The target was a DUF4160 domain-containing protein from Azospirillum sp. TSO22-1, possibly just one domain of it. The site was a patch of beta strands and adjoining loops, mixing aromatic, polar and aliphatic side chains.

Target sequence: MPTVHRQDGFRFYFYSHEPNEPAHVHVDRSGASAKVWLTPVQVAVNMGYSAHELTEVLRIVRGRREKLLEEWHGFFGTQG

Starting binder, a 113-residue nanobody (VHH): QVQLQESGGGLVQAGGSLRLSCAASGNPVSDMHMGWYRQAPGKEREFVAAILISGSTNYADSVKGRFTISRDNAKNTVYLQMNSLKPEDTAVYYCASDEGGYWGQGTQVTVSS

This is the structural model for those sequences.
Amino acid sequence: MPTVHRQDGFRFYFYSHEPNEPAHVHVDRSGASAKVWLTPVQVAVNMGYSAHELTEVLRIVRGRREKLLEEWHGFFGTQG
Amino acid sequence: QVQLQESGGGLVQAGGSLRLSCAASGNPVSDMHMGWYRQAPGKEREFVAAILISGSTNYADSVKGRFTISRDNAKNTVYLQMNSLKPEDTAVYYCASDEGGYWGQGTQVTVSS
Repeated sequence: MPTVHRQDGFRFYFYSHEPNEPAHVHVDRSGASAKVWLTPVQVAVNMGYSAHELTEVLRIVRGRREKLLEEWHGFFGTQG
Repeated sequence: QVQLQESGGGLVQAGGSLRLSCAASGNPVSDMHMGWYRQAPGKEREFVAAILISGSTNYADSVKGRFTISRDNAKNTVYLQMNSLKPEDTAVYYCASDEGGYWGQGTQVTVSS
């Protein structure tokens, strides 16, 4: 599960085997996790973040959306 | 495709205990983040508990110290042990995963005073 960004204690990463889903990022901190779509940026799954924490996660993801998309396509390639 | 089936709900008196089960198929429960959610009539679905791939757990403040999430990888099942139940715990409880997770039909928990 490659880490693609770290900020404010959050770890942003991809699962190693996600060839059949739209681009997304997993975000973990302190036992909480979220799955966030990139096109458009919105929460797919929230596992334990408060509304405030989720707002912060989305702010970071929106600010890095293009770089996260580049990293997604570089990692999964033309495979999808 | 991951499929999830909740069971174990029922009617219980306040102060009682209940254990919910979430049987998974299509992917090992050890390979995905798993969670329990609940929805009371007229309310939004809310987070209850999660167990991450690492085994780390997280709980909503309203259930901390009373509920315990666990998993049995051999049975491919996630559990929610609910102790010291209160009438405000009355809801339909849903299991979910972050791997394309569908909610099941849910299991009704009703806590009477």

Nothing here was measured: the structures were predicted, and each effect came from comparing computed assessments of the interfaces. Numbering runs sequentially along each chain, without an antibody scheme.

The site included target Tyr13, His26, Ser33, Lys35 and Val45 to Met47 on strands, with Tyr15 and Gly31 on loops. All three nanobody CDR loops touched it, as did framework Tyr37 and Phe47. Every change below was in the nanobody, and each mutant was compared with the parent sequence, meaning the best design up to that point.

## Mutant 1: CDR3

With p.Glu99Ile and p.Gly101Asn, the nanobody was predicted to bind more tightly, and both were kept. Ile99 lay against target Tyr15, as Glu99 had, while position 101 made no consistent contact before or after. A hydrophobic side chain may suit that aromatic ring better than a carboxylate, but neither change was tested alone.

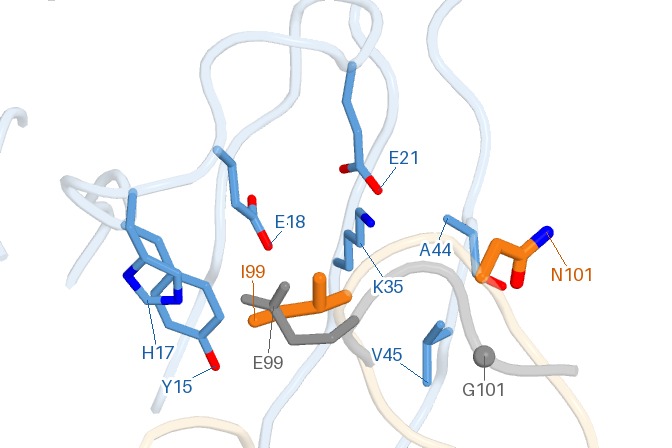
p.Glu99Ile and p.Gly101Asn near target Tyr15, His17 and Lys35, with old side chains gray, new ones orange and target residues blue. Only one of the repeated predictions is pictured each time, with dashes for its possible hydrogen bonds; the discussion ignores those that don't recur across predictions.

## Mutant 2: CDR3

The pair p.Asp98Lys and p.Ile99Leu ranked far worse. Asp98 had hydrogen-bonded to target Tyr15 and His26 and, through its backbone, to target Lys35. The mutant could not be placed reliably, so its contacts were unknown. Replacing a short hydrogen-bond acceptor with a long cation seemed a likelier cause than the conservative swap at 99.

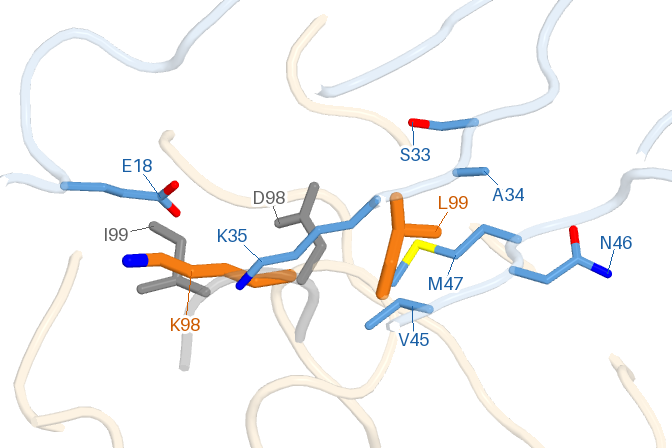
p.Asp98Lys and p.Ile99Leu laid onto the parent's pose, near target Lys35, Val45 and Met47.

## Mutant 3: CDR1

On its own, p.His33Asn was predicted to be helpful, and it joined the parent sequence. Asn33 kept the histidine's hydrogen bonds to target Tyr13 and Ser33, gave up the one to target Asp28, and bonded to target Tyr15 through both side chain and backbone. Binder Asn58 lost a bond to the backbone of target Gly31. The compact amide, able to donate and accept at once, apparently fitted these hydroxyl groups better.

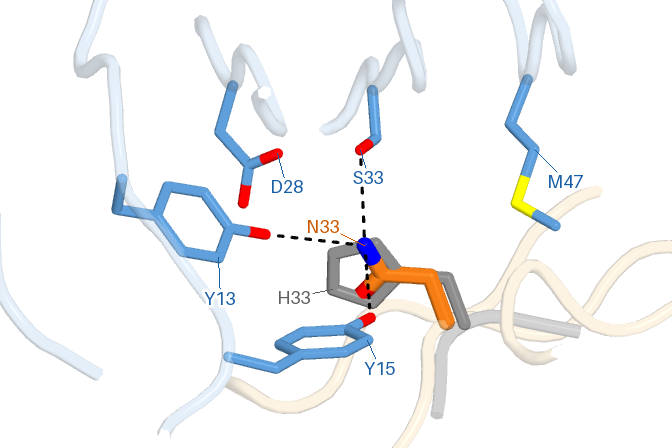
p.His33Asn among target Tyr13, Tyr15, Asp28, Ser33 and Met47.

## Mutant 4: CDR1 and CDR2

Combining p.Asn33Ala with p.Asn58Gln was predicted to be very harmful. Ala33 still touched target Met47 but made none of the asparagine's hydrogen bonds. Gln58 stayed against target Gly31 and also reached Gly48. The missing bonds at 33 were the more obvious explanation, though the changes were not separated.

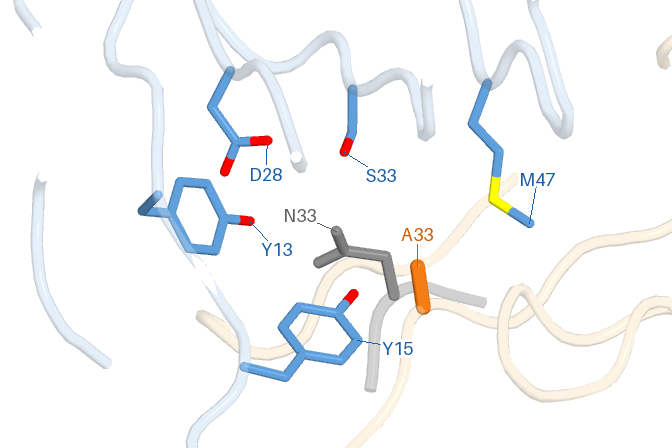
p.Asn33Ala among target Tyr13, Tyr15, Ser33 and Met47.

## Mutant 5: CDR2

The change p.Thr57Arg was predicted to be harmless but brought no gain, and was not kept. Thr57 had only grazed target Gly31, and Arg57 found no lasting partner, suggesting a position outside the working interface.

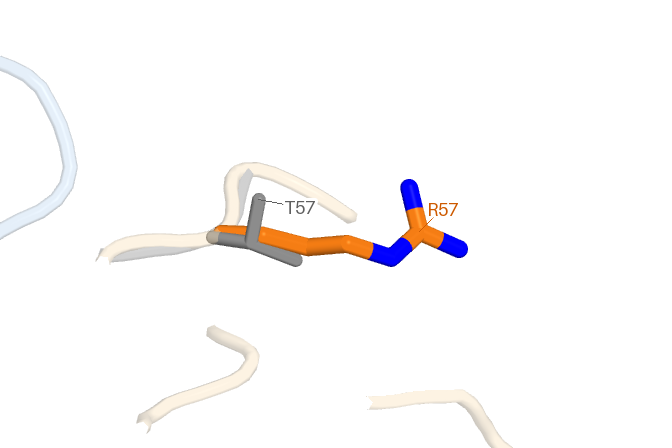
p.Thr57Arg, with no target residue close enough to draw.

## Mutant 6: CDR2 and CDR3

A mutant carrying p.Ile53Leu and p.Ser97Arg ranked level with the parent sequence, which stayed. Leu53 covered target Met1 and Tyr15 just as its isomer had. Ser97 had brushed target Met47, and Arg97 only brushed that residue and Val45. A new contact between binder Met32 and target Tyr15 brought no net benefit.

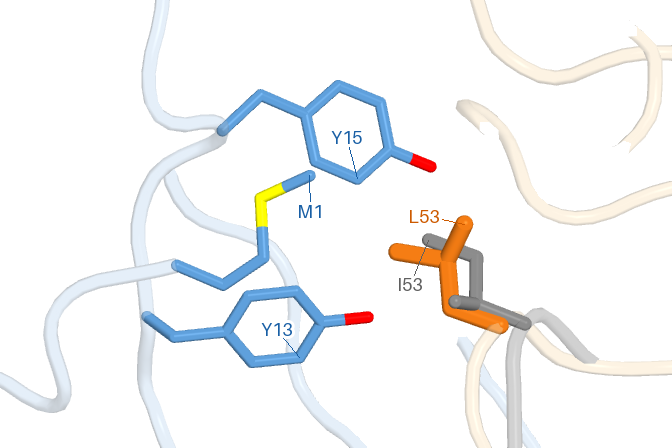
p.Ile53Leu beside target Met1, Tyr13 and Tyr15.

## Mutant 7: CDR1

After p.Asn33Lys, the nanobody was predicted to bind much more weakly. Lys33 formed a salt bridge with target Asp28 and hydrogen bonds to target Tyr13, His26 and Ser33, which looked attractive. However, the asparagine's bonds to target Tyr15 were gone, and binder Asp98 lost its hold on target His26. The long, charged side chain seemed to disrupt a polar network worth more than the salt bridge.

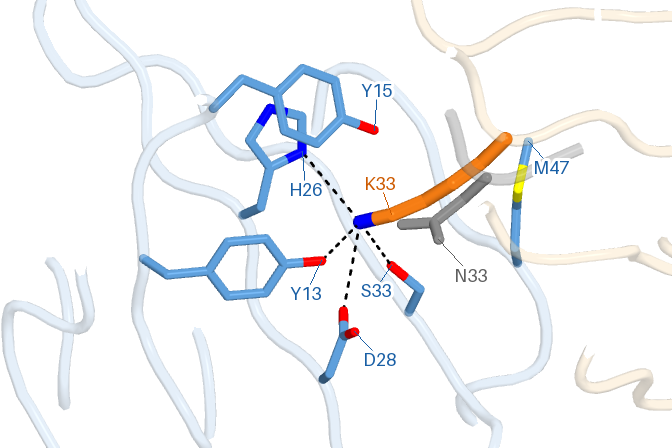
p.Asn33Lys among target Tyr13, Tyr15, His26, Asp28 and Ser33.

## Mutant 8: CDR1 and CDR2

Together, p.Asn33Tyr and p.Leu52Tyr ranked much worse. No dependable binding arrangement emerged. Asn33 had sat among the target's hydroxyl groups, and Leu52 against target Gly31 and Ser33. Either spot may have lacked room for an aromatic ring.

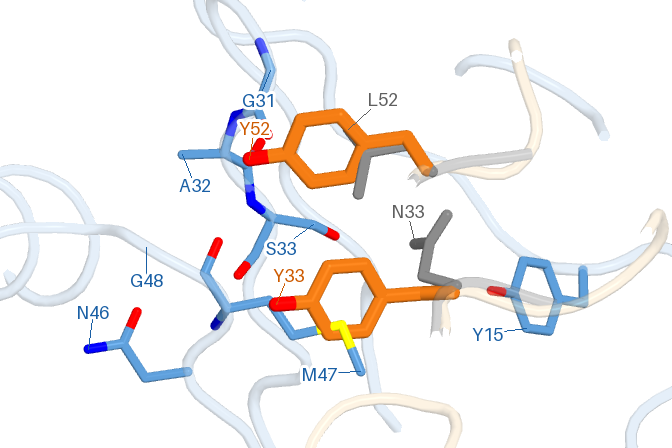
p.Asn33Tyr and p.Leu52Tyr laid onto the parent's pose, near target Tyr15, Gly31, Ser33 and Met47.

## Mutant 9: CDR2 and CDR3

The mutant with p.Ile53Thr and p.Ile99Phe ranked better and became the parent sequence. Thr53 kept target Met1 but let go of Tyr15. Phe99 retained the isoleucine's contact with target Tyr15 and extended to His17, plausibly because a broad ring packs well against other rings. Elsewhere, binder Leu52 picked up target Asp28 and binder Asp98 picked up target Met47, while binder Gly100 lost a backbone hydrogen bond to target Glu21.

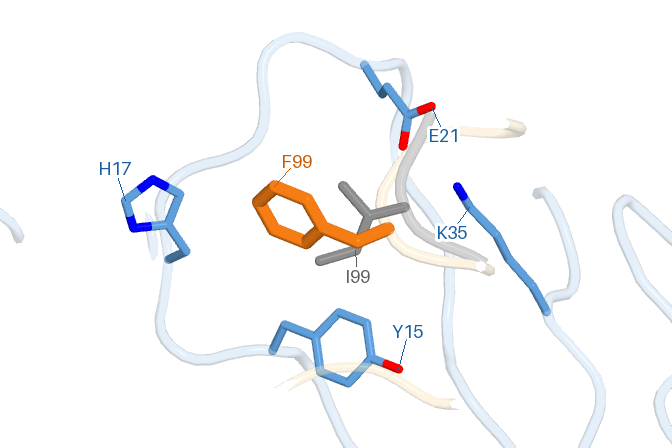
p.Ile99Phe near target Tyr15, His17, Glu21 and Lys35.

## Mutant 10: CDR1

The single change p.Asn33Ser was predicted to be very harmful. The model no longer settled on a trustworthy complex. Serine is polar, but its lone hydroxyl probably could not span target Tyr13, Tyr15 and Ser33 as the amide had.

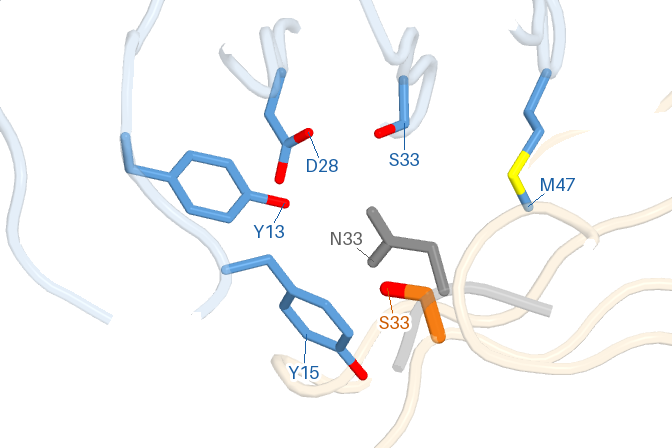
p.Asn33Ser among target Tyr13, Tyr15, Asp28 and Ser33.

## Mutant 11: CDR1 and CDR3

Introducing p.Asn33Gln and p.Asn101Arg gave a far worse ranking. The docking became uncertain. Asn101 had only skimmed the area around target Lys35 and Trp37, whereas Asn33 was closely engaged. Glutamine's extra methylene may have pushed the amide past its partners, although the arginine could also have contributed.

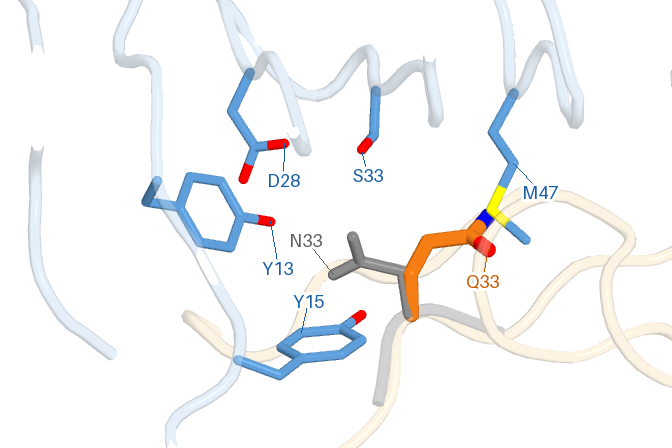
p.Asn33Gln laid onto the parent's pose, near target Tyr13, Tyr15 and Ser33.

## Mutant 12: CDR1 and CDR2

With p.Asn33Tyr and p.Asn58Lys, binding was predicted to be far weaker. There was no credible pose to inspect. Besides Asn33, this removed Asn58, which had rested on target Gly31 and hydrogen-bonded to the backbone of target Gly48. Both mutants containing Tyr33 fared badly, consistent with crowding, but each carried a second change.

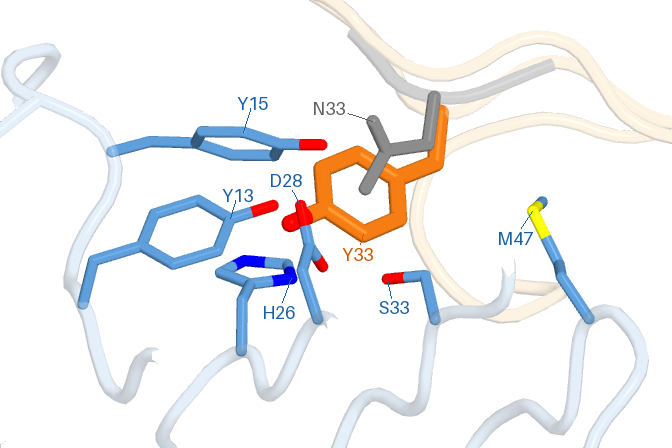
p.Asn33Tyr laid onto the parent's pose, near target Tyr13, Tyr15, His26 and Ser33.

## Mutant 13: CDR2

By itself, p.Asn58Tyr ranked far worse. Tyr58 bonded to the backbone of target Gly31 instead of Gly48 and leaned on target Met47 and Gly48, and the nanobody shifted. Binder Leu52 and Phe99 gained contacts, but Asn33 lost target Tyr13 and Met47, and framework Tyr37 lost its bond to the backbone of target Asn46. The ring seemed to find room at the expense of the central interactions.

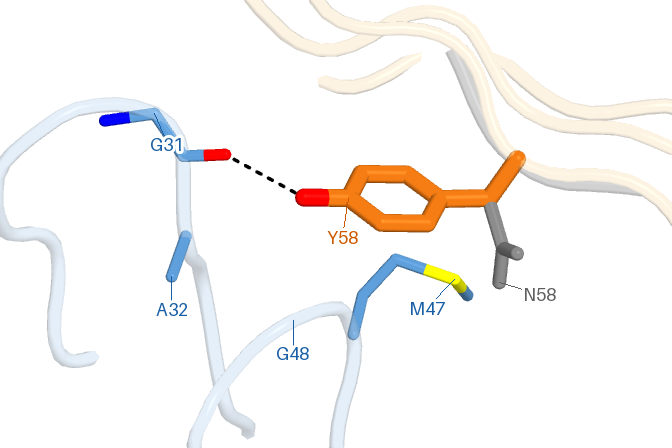
p.Asn58Tyr near target Gly31, Met47 and Gly48, with the old binder laid onto the new pose.

## Mutant 14: CDR1 and CDR3

The changes p.Gly35Leu and p.Asp98Phe were jointly predicted to be very harmful. The nanobody's position could not be established. Phenylalanine cannot reproduce the aspartate's side-chain bonds to target Tyr15 and His26, and leucine added bulk where binder Gly35 had just reached target Met47. Either could have been responsible.

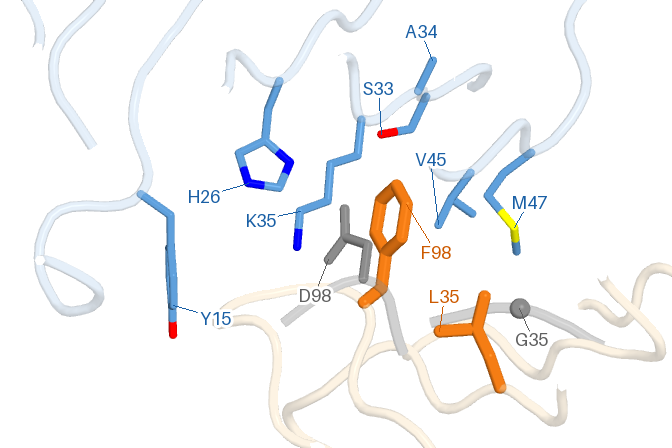
p.Asp98Phe and p.Gly35Leu near target Tyr15, His26, Lys35 and Met47.

## Mutant 15: CDR2

The reversion p.Thr53Ile ranked about the same, so Thr53 stayed. Ile53 touched target Met1, like threonine, and regained Tyr15, while binder Leu52 lost target Asp28. With position 53 making so little difference, Phe99 was the likely source of the gain in mutant 9.

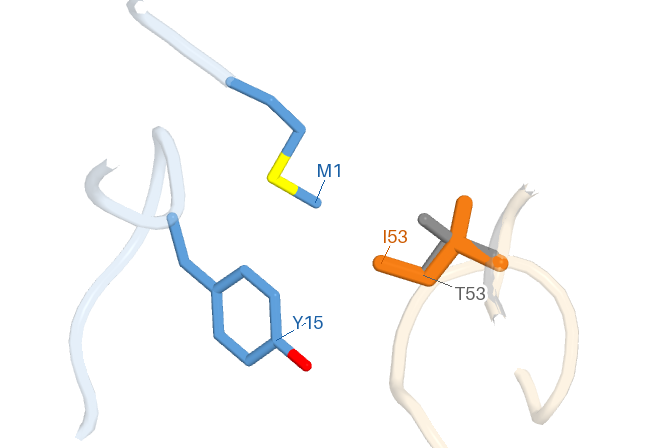
p.Thr53Ile beside target Met1 and Tyr15.

## Mutant 16: CDR2

Pairing p.Leu52Arg with p.Asn58Thr was predicted to weaken binding greatly. No convincing complex was modelled. Leu52 had lain across target Asp28, Gly31 and Ser33, and the nearby acid did not make this arginine mutant work. Threonine may also have been too short to reach the backbone of target Gly48, so the cause remained open.

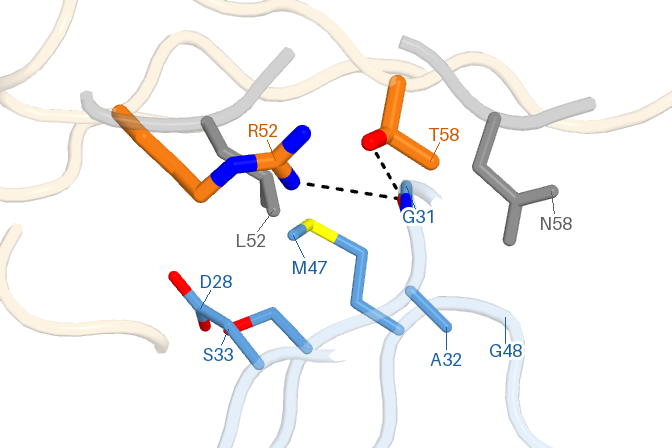
p.Leu52Arg and p.Asn58Thr near target Asp28, Gly31, Ser33 and Gly48.

## Mutant 17: CDR1

Restoring histidine with p.Asn33His ranked worse. His33 bonded to target Tyr13, Asp28 and Ser33 and kept the backbone bond to target Tyr15, but lacked the side-chain bond to it. Binder Leu52 and Asp98 also lost contact with target Asp28 and Met47, respectively. As in mutant 3, reaching target Tyr15 appeared more valuable than reaching Asp28.

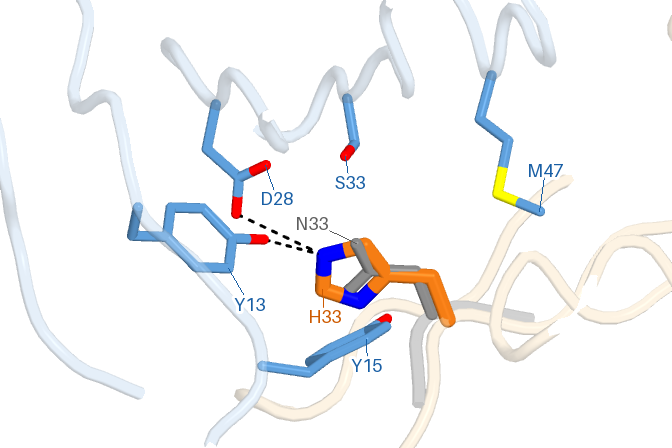
p.Asn33His among target Tyr13, Tyr15, Asp28 and Ser33.

## Mutant 18: CDR3

Adding p.Gly100Glu and p.Asn101Glu was predicted to be neutral, and neither was kept. The original residues had only fleeting contacts, including target Glu21 and Lys35. Glu100 touched target Pro19, Glu101 engaged nothing consistently, and neither paired with target Lys35. This stretch probably lay at the exposed rim.

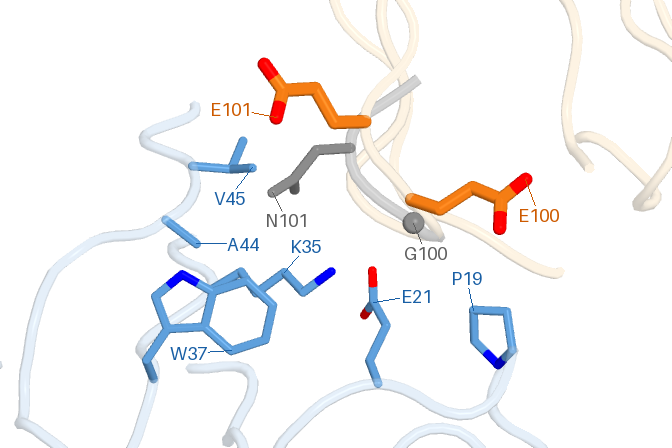
p.Gly100Glu and p.Asn101Glu near target Pro19, Glu21, Lys35 and Trp37.

## Mutant 19: CDR2

The change p.Leu52Pro ranked far worse. Its placement on the target was unresolved. Proline removes the leucine's reach toward target Asp28, Gly31 and Ser33 and also constrains the backbone, so lost packing or a distorted loop could explain the result.

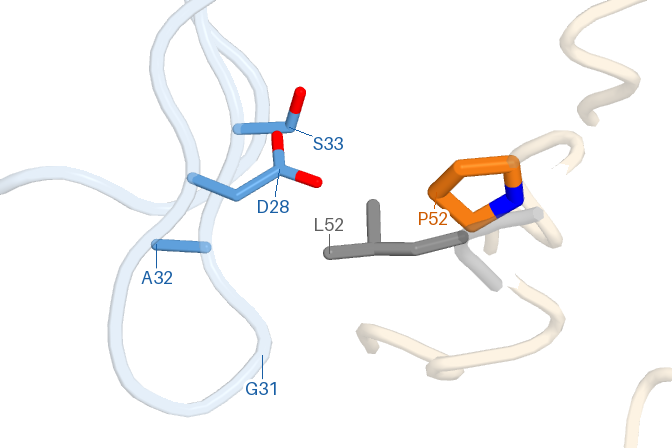
p.Leu52Pro near target Asp28, Gly31, Ala32 and Ser33.

## The resulting design

The best design overall was mutant 9, which differed from the start by p.His33Asn, p.Ile53Thr, p.Glu99Phe and p.Gly101Asn. It ranked far better than the starting nanobody, with a confidently predicted interface.

Final sequence: QVQLQESGGGLVQAGGSLRLSCAASGNPVSDMNMGWYRQAPGKEREFVAAILTSGSTNYADSVKGRFTISRDNAKNTVYLQMNSLKPEDTAVYYCASDFGNYWGQGTQVTVSS

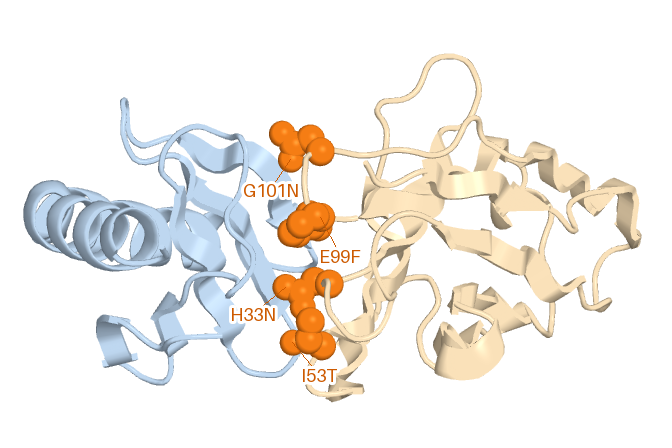
The whole final complex, with the target pale blue, the binder pale orange and side chains that differ from the start as orange spheres.

## What this target wants

The predictions favored a compact polar center surrounded by hydrophobic packing. Binder Asn33 was the clearest preference, linking target Tyr13, Tyr15 and Ser33. Histidine was poorer, and every other replacement came with a large drop. Binder Asp98, bonding to target Tyr15 and His26, also looked worth preserving, although it was only ever changed alongside another residue.

Around that center, the predictions favored an aromatic at binder position 99 against target Tyr15 and His17, leucine at 52, and a small amide at 58 beside the target's glycines. Binder Tyr37, Phe47 and Ala50 contacted the target's Asn46 to Gly48 stretch but were never varied. Binder positions 53, 57, 97, 100 and 101 appeared tolerant of the changes in the neutral mutants.

The things to avoid, by these predictions, were shrinking or enlarging binder residue 33, putting proline at 52 or tyrosine at 58, and trading the hydrogen bonds around target Tyr15 and His26 for a salt bridge to target Asp28.